Shaping a minibinder for a Tetrahymena DNA topoisomerase

The target is a putative DNA topoisomerase from Tetrahymena thermophila, possibly a single domain of it.

Target sequence: MKQQIKYYHQLEEFQNSSLQSHQVLHIDLSENEISDQGVLVLGSALENCTNLSNLTLCLVVNQIGDQGASALGFSLANCTNLSNLTLDFRGNEIGDQGALVLGFTLANCTNLSKLELYLGENQIHQSQQLKVKSKCLKSKRLVTFEICFY

Starting binder sequence: MNKELVDLFLKFFNEEDFEDFTDAEEIKAAGLFVKVIIDNVLKNLSEKELKEVRKKARKFKKKLEKRLEETEDEKLRREYKRLIELLEEII

The two are predicted to dock like this:
């Protein structure tokens, strides 16, 4: 079976696509002024991608805070066929609480086998970064898991 | 449809994982977790799923009330009170 990678660079174009047809997605919405509300729209659309197994989602340099990032985590956790996720939040407005909730949520998803999470250039204090990693790594889950704060 | 999200809620507040959530910033993070569930998850749950979530929220609230009674730090007490109030919105 061939797995065709589908690429999107605009939320509206992705949102209006044949959502159930996607198995391997690359969505790059970097520098699109995406807010927490925009991420909620994105998350809702992703939940309708019922056959999605691989997602690369680039949200670099937007306006996403703790509530948006955490809500997206829950949407992705509800993508029950999703096994490989790269999620790039660099250059947003995510704080210590959002990082912990997002990381915990994704690290404890039974469906994921690989997770790469990029959180550099946010509002996460260096003193909290090891705490966030430590709590996520205490999960007794068999998933490959990387969180990067740079 | 929402089984993974209910399982995440139940897991977040199990005894083994939550015992590591002890300082004010960690309790504030638990508040964010609950707030996101209230805003984005509860409306999509079945009656059976809601019953499970509410049962867990009631048990967890009792634990937090006990911690609040034993806590002298005012910053941490404030975060416990806020988390308890959020759980009451679920119950």
């Amino acid at each position: 079976m061939k797995q065709q990678i589908k690429y999107y660079h605009q939320l509206e174009e992705f949102q209006n696509s044949s959502l159930q047809s996607h198995q391997v997605l690359h969505i790059d919405l970097s520098e699109n002024e995406i807010s927490d509300q925009g991420v909620l729209v994105l998350g809702s659309a992703l939940e309708n991608c019922t056959n999605l197994s691989n997602l690369t989602l680039c949200l670099v340099v937007n306006q996403i805070g703790d509530q948006g990032a955490s809500a997206l985590g829950f949407s992705l956790a509800n993508c029950t066929n999703l096994s490989n996720l790269t999620l790039d939040f660099r250059g947003n407005e995510i704080g210590d609480q959002g990082a912990l909730v997002l990381g915990f949520t994704l690290a404890n998803c039974t469906n994921l086998s690989k997770l790469e999470l990029y959180l550099g250039e946010n509002q996460i204090h260096q003193s909290q970064q090891l705490k966030v990693k430590s709590k996520c790594l205490k999960s007794k889950r068999l998933v490959t898991f990387e969180i990067c704060f740079y | 449809m929402n089984k993974e999200l209910v399982d995440l809620f139940l897991k977040f507040f199990n005894e083994e994982d939550f015992e590591d959530f002890t300082d004010a910033e960690e309790i504030k993070a638990a508040g964010l977790f609950v707030k996101v569930i209230i805003d984005n998850v509860l409306k999509n749950l079945s009656e059976k799923e809601l019953k499970e979530v509410r049962k867990k929220a009631r048990k967890f609230k009792k634990k937090l009330e006990k911690r609040l009674e034993e806590t002298e730090d005012e910053k941490l007490r404030r975060e416990y009170k806020r988390l308890i109030e959020l759980l009451e919105e679920i119950i």

Every structure and effect on binding described here comes from computer prediction, not from laboratory measurement.

Q: In round 1, what do the binder replacements L8->I and F21->L do?

A: They are predicted to diminish binding. In the binder's first helix, L8 rests against target F74, T105 and N108, while isoleucine trades F74 for F104. In the following loop, the smaller L21 gives up phenylalanine's contacts with target L100 and K135, and binder D20 loses its polar links. These losses may together explain the decline.

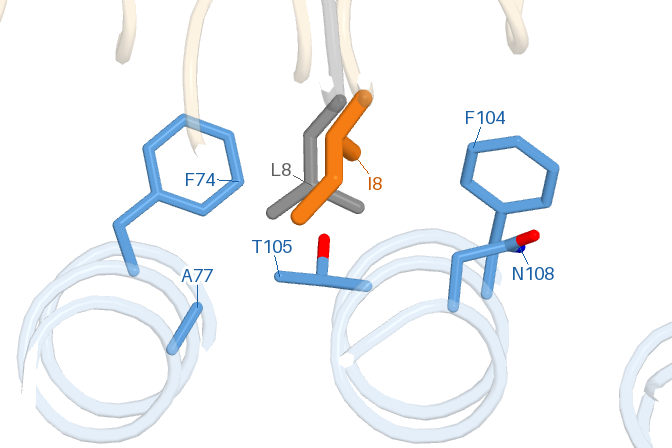
Binder L8->I near target F74, F104, T105 and N108, with the old side chain gray, the new one orange and target residues blue. The close-ups each come from a single predicted structure, whose polar contacts are dashed; a bond that most other predictions lack is treated as absent in the text.

Q: How do E4->D and L8->R fare in round 2?

A: Predicted binding is about unchanged, and the starting design stays. In the first helix, the shorter D4 loses glutamate's hydrogen bond to target T110. R8 leaves leucine's contacts behind and only grazes target A77 and N78. Small gains elsewhere do not clearly explain why this is tolerated.

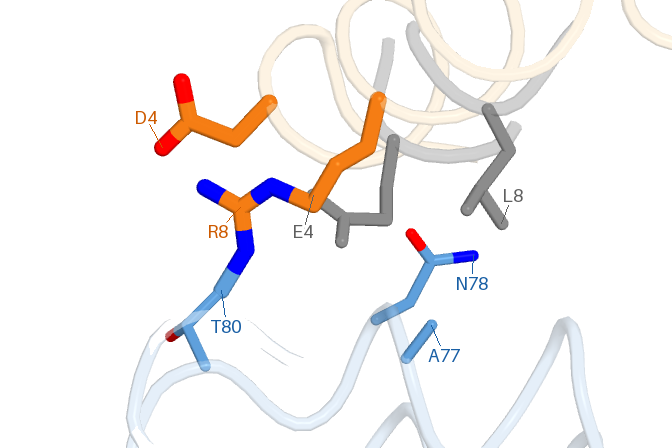
L8->R and E4->D near target A77, N78 and T80, with the old binder laid onto the new pose.

Q: What comes of K11->A and F21->M in round 3?

A: The model sees little difference, so neither is kept. K11, in the first helix, leans on target N108, which alanine scarcely reaches. M21 loses target L100 and K135, while binder L8 and F33 gain target F104. The contacts of K11 and F21 appear dispensable here.

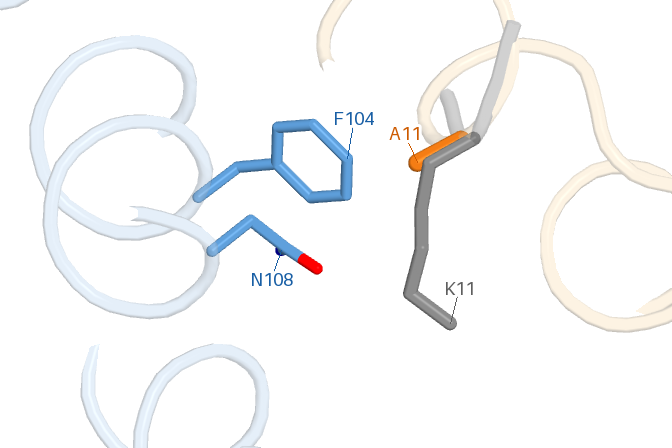
K11->A beside target F104 and N108.

Q: Round 4 tries D20->P and F33->I. What happens?

A: The design is less likely to bind, by the model. In the loop, proline loses D20's backbone hydrogen bond to target K135 and its salt bridge to K138, and neighboring F21 disengages. In the second helix, I33 keeps target F74 and V101 and adds F104. The loosened loop or the missing aromatic ring could be responsible.

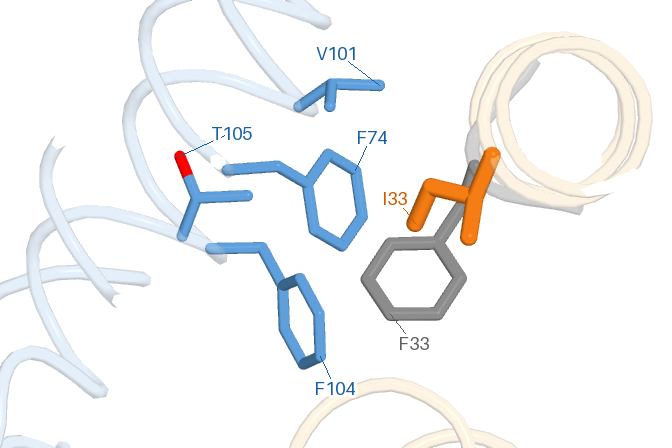
F33->I among target F74, V101, F104 and T105.

Q: What about D20->M with L32->A in round 5?

A: This pair is predicted to diminish binding sharply. The model cannot place the binder reliably, so the new contacts are unknown. Methionine removes D20's charge, and alanine removes most of a second-helix side chain that spans target D66, Q67, Q97 and V101. A gap there is a plausible, unproven cause.

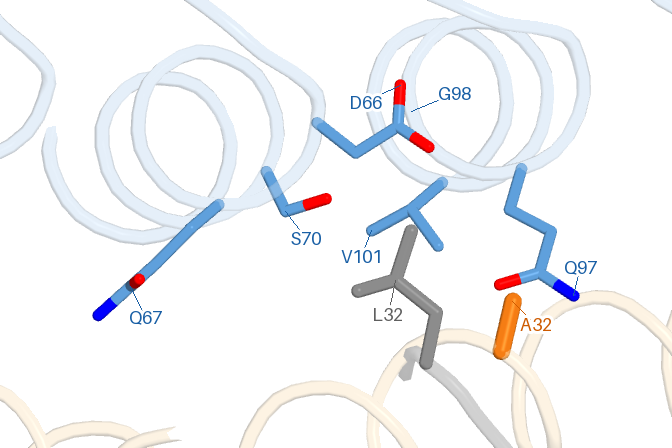
L32->A with target D66, Q67, Q97 and V101.

Q: Where do E4->L and K11->A lead in round 6?

A: By the model, the result is far less likely to bind. L4 swaps the hydrogen bond to target T110 for nonpolar contact with A77 and T110, and A11 merely brushes target F104. Binder D20 also loses its links. Since K11->A is tolerated in round 3, suspicion falls on leucine, although its own contacts show no obvious fault.

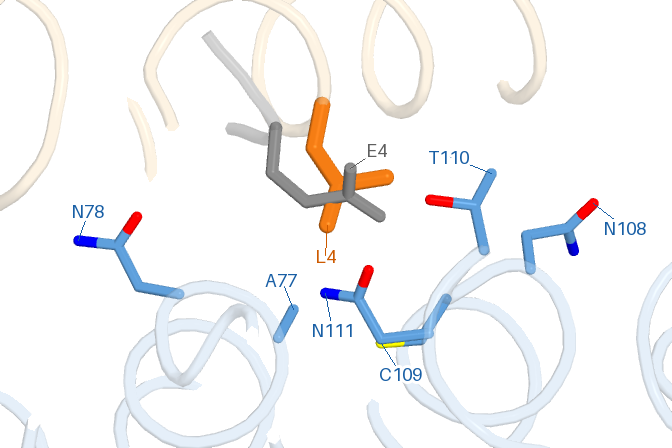
E4->L near target A77, N78 and T110.

Q: In round 7, what is the effect of D20->S and F33->Y?

A: They are predicted to diminish binding. S20 hydrogen-bonds to target K135 but cannot form the salt bridge to K138. Y33 still meets target F74 and V101, bringing a polar hydroxyl to a greasy patch. Either the lost charge or the added hydroxyl might be the cost.

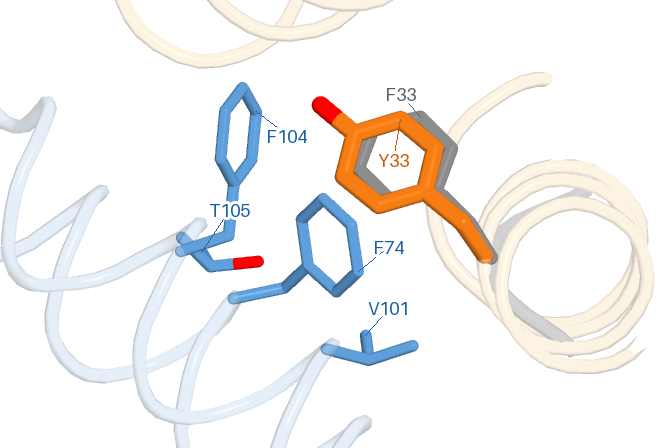
F33->Y among target F74, V101, F104 and T105.

Q: How does round 8 go, with F12->W and V36->A?

A: The model makes this design much less likely to bind and finds no dependable arrangement for the complex. Before the change, F12 in the first helix touches target F104, and V36 in the second sits against target S70, A71 and F74. Tryptophan may crowd its site, alanine may leave a hollow, or both.

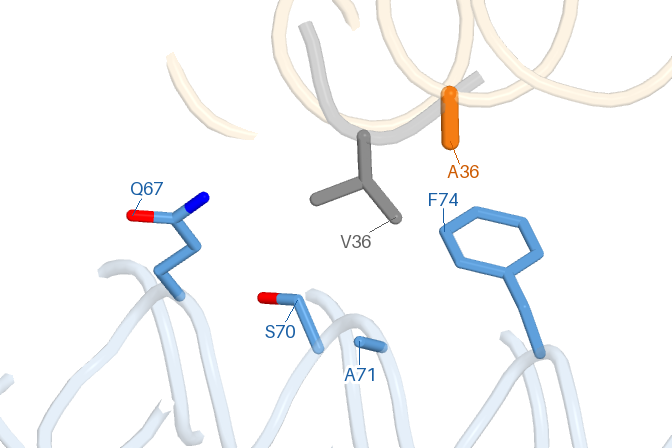
V36->A facing target Q67, S70, A71 and F74.

Q: What do N2->D and E4->V bring in round 9?

A: They are predicted to diminish binding. Near the binder's N-terminus, D2 only skims target N78, as asparagine does. V4 exchanges the hydrogen bond to target T110 for contact with A77. That bond is also lost in round 2 without a net penalty, so the contacts leave this decline unexplained.

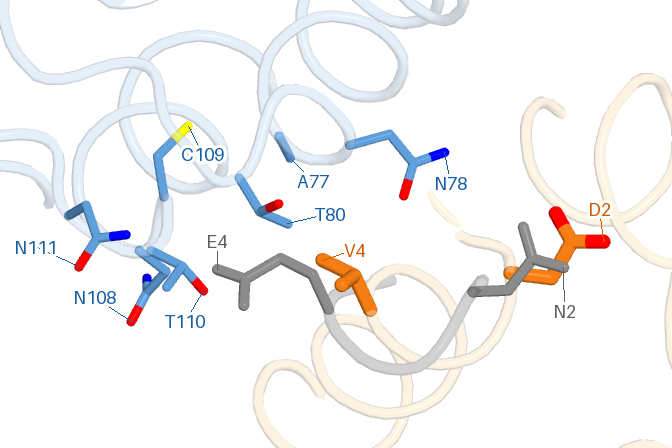
E4->V and N2->D near target A77, N78, T80 and T110.

Q: Round 10 combines E4->P and K11->A. What is the result?

A: The pair is predicted to boost binding, and both replacements enter the best design so far. P4 drops the bond to target T110 and lightly touches A77, N78 and T80, while A11 gives up target N108. Binder N2 gains a hydrogen bond to target N78 and L8 reaches target F104, though F21 loses its hold on L100 and K135.

This design differs from round 6 only at position 4, so the model clearly prefers proline to leucine there. Proline often suits the first turn of a helix and may settle this end of the binder.

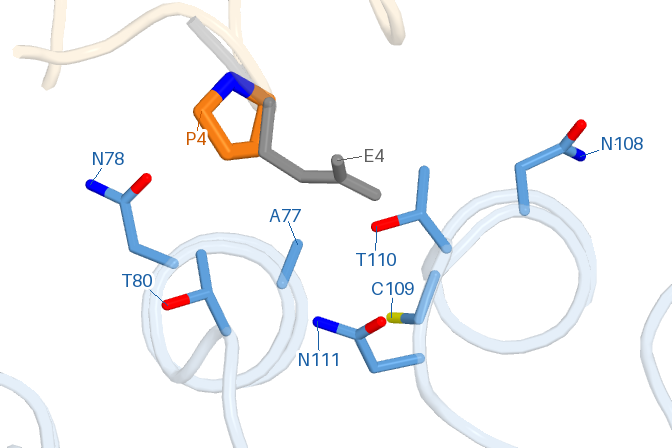
E4->P near target A77, N78, T80 and T110.

Q: What follows from F12->L and L32->I in round 11?

A: The design is far less likely to bind, by the model, than the best design so far. L12 still touches target F104. I32 keeps target Q97 and V101 but loses D66 and Q67, and binder L8 slips off target F74 and F104. Isoleucine branches close to the backbone and may fit this site poorly, though L12 could share the blame.

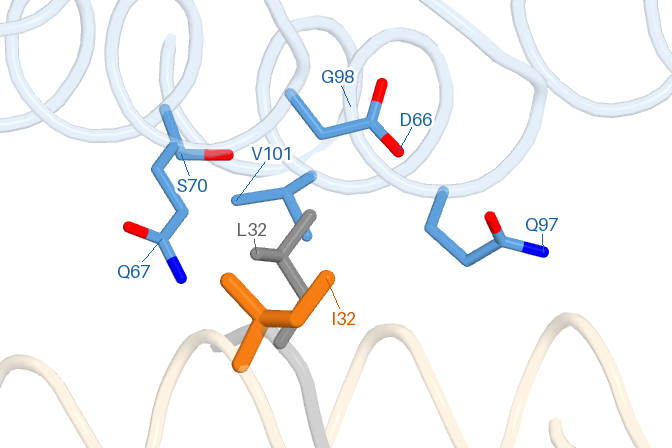
L32->I with target D66, Q67, Q97 and V101.

Q: How do F12->R and N44->K perform in round 12?

A: They are predicted to boost binding, and both join the best design so far. R12 keeps the contact with target F104, so an aromatic ring is apparently unnecessary at this position. In the second helix, N44 has no lasting partner on the target, whereas K44 forms a salt bridge with target E47. That charge pair is a plausible source of the gain, but the two replacements are not tested separately.

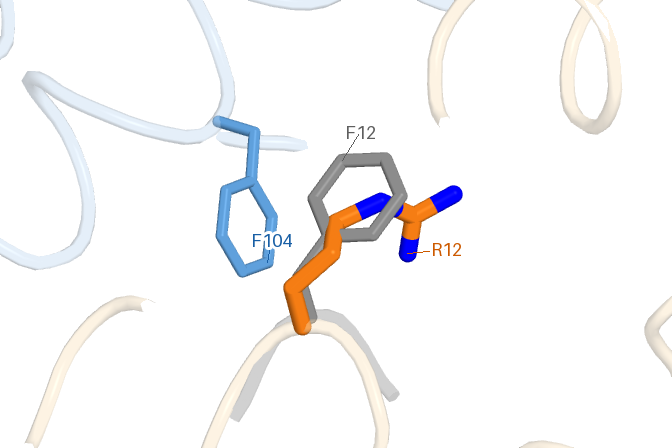
F12->R beside target F104.

Q: In round 13, what happens with R12->E and F33->V?

A: A steep fall in binding is predicted, so R12 and F33 stay. E12 still meets target F104, but with the opposite charge. The smaller V33 retains target F74 and V101 and loses F104, while binder V36 loses target S70. An underfilled hydrophobic patch or the charge reversal could account for this.

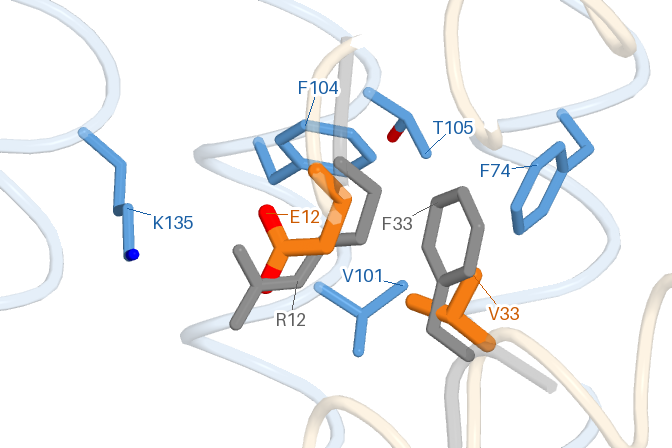
F33->V and R12->E with target F74, V101, F104, T105 and K135.

Q: What do G31->T and L86->K do in round 14?

A: Predicted binding holds about level, and neither is kept. Position 31 in the second helix and position 86 in the fourth have no stable contact with the target before or after. Binder K35 picks up target Q67, to no evident benefit.

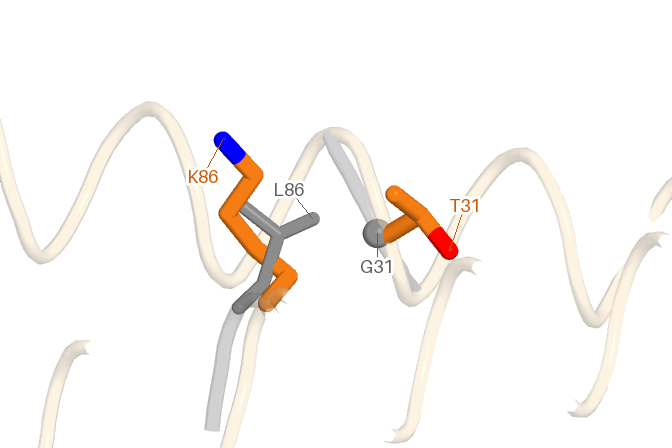
G31->T and L86->K, with no target residue close enough to draw.

Q: Round 15 brings E25->H and I37->L. How does it turn out?

A: The design is about as likely to bind, by the model, and is set aside. Early in the second helix, H25 removes glutamate's like-charge encounter with target D96 but also its hydrogen bond to Q97, while keeping contact with Q128. These effects may cancel. Farther along, L37 meets target F74 just as isoleucine does.

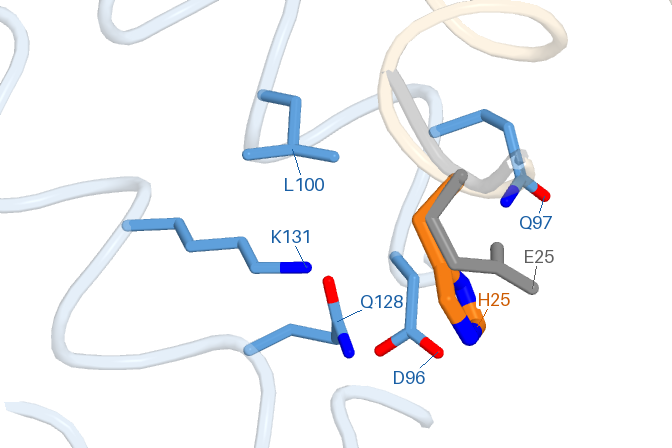
E25->H near target D96, Q97 and Q128.

Q: What about E25->R and D39->N in round 16?

A: They are predicted to diminish binding. R25 keeps target Q128 and loses the bond to Q97, without forming a salt bridge to D96. In the second helix, N39 only brushes target Q67, as aspartate does. The contacts at position 25 match those of the tolerated histidine, so they do not explain the drop.

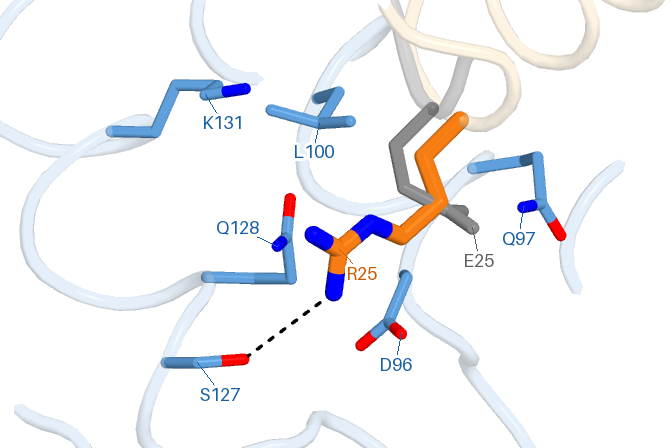
E25->R near target D96, Q97, Q128 and K131.

Q: How do A24->P and E69->K fare in round 17?

A: The prediction hardly moves, and the best design so far stands. Position 24, early in the second helix, and position 69, in the third, make no lasting target contact in either form, which probably explains the indifference.

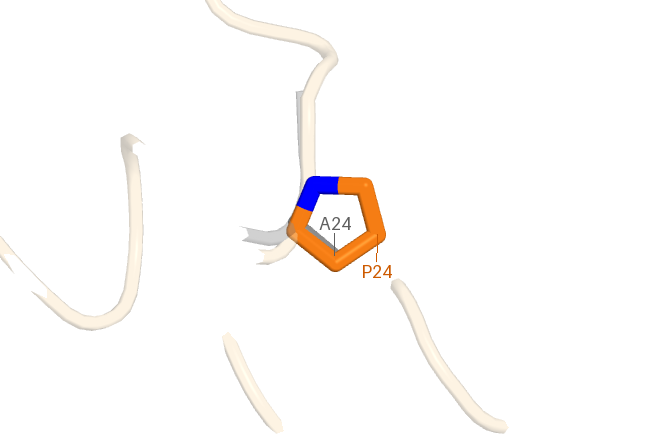
A24->P, with no target residue near enough to draw.

Q: In round 18, what comes of K28->R and D39->G?

A: Binding is predicted to stay much the same, so neither is adopted. In the second helix, R28 lies against target Q97 as lysine does, preserving a long, positively charged side chain. G39 loses only a faint touch with target Q67.

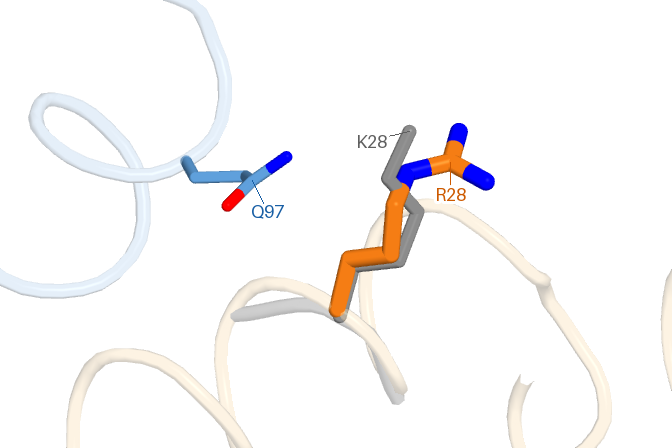
K28->R beside target Q97.

Q: Which design is best overall?

A: It is the design from round 12, carrying E4->P, K11->A, F12->R and N44->K. By the model, it is far more likely to bind than the starting design, and its interface is predicted with confidence.

Final binder sequence: MNKPLVDLFLARFNEEDFEDFTDAEEIKAAGLFVKVIIDNVLKKLSEKELKEVRKKARKFKKKLEKRLEETEDEKLRREYKRLIELLEEII

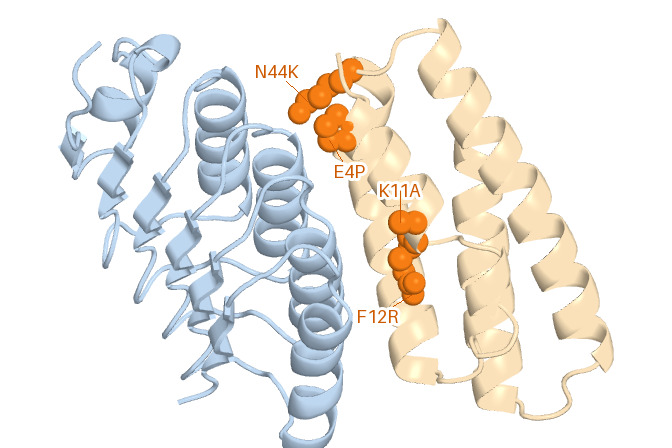
The whole final complex, with the target pale blue, the binder pale orange and side chains that differ from the start as orange spheres.

Q: What does this target want from a binder?

A: The predictions favor a hydrophobic center against target F74, V101 and F104, supplied by binder L5, L8, L32, F33, V36 and I37. Leucine at 32, phenylalanine at 33 and valine at 36 look worth preserving, since every design that changes them has weaker predicted binding, though always alongside a second replacement. Positions 8 and 37 look more forgiving.

Around that center, the predictions favor proline at 4, with N2 hydrogen-bonding to target N78, and arginine at 12 against target F104 together with lysine at 44 opposite target E47. Alanine suffices at 11. Binder D23 and E26 offer negative charges to target K131 and K135, and every design that replaces nearby D20 fares worse in the model.

The predictions argue against leucine or valine at 4, against shrinking or reshaping the side chains at 32, 33 and 36, and tentatively against arginine at 25. The replacements tried away from the interface bring no predicted gain.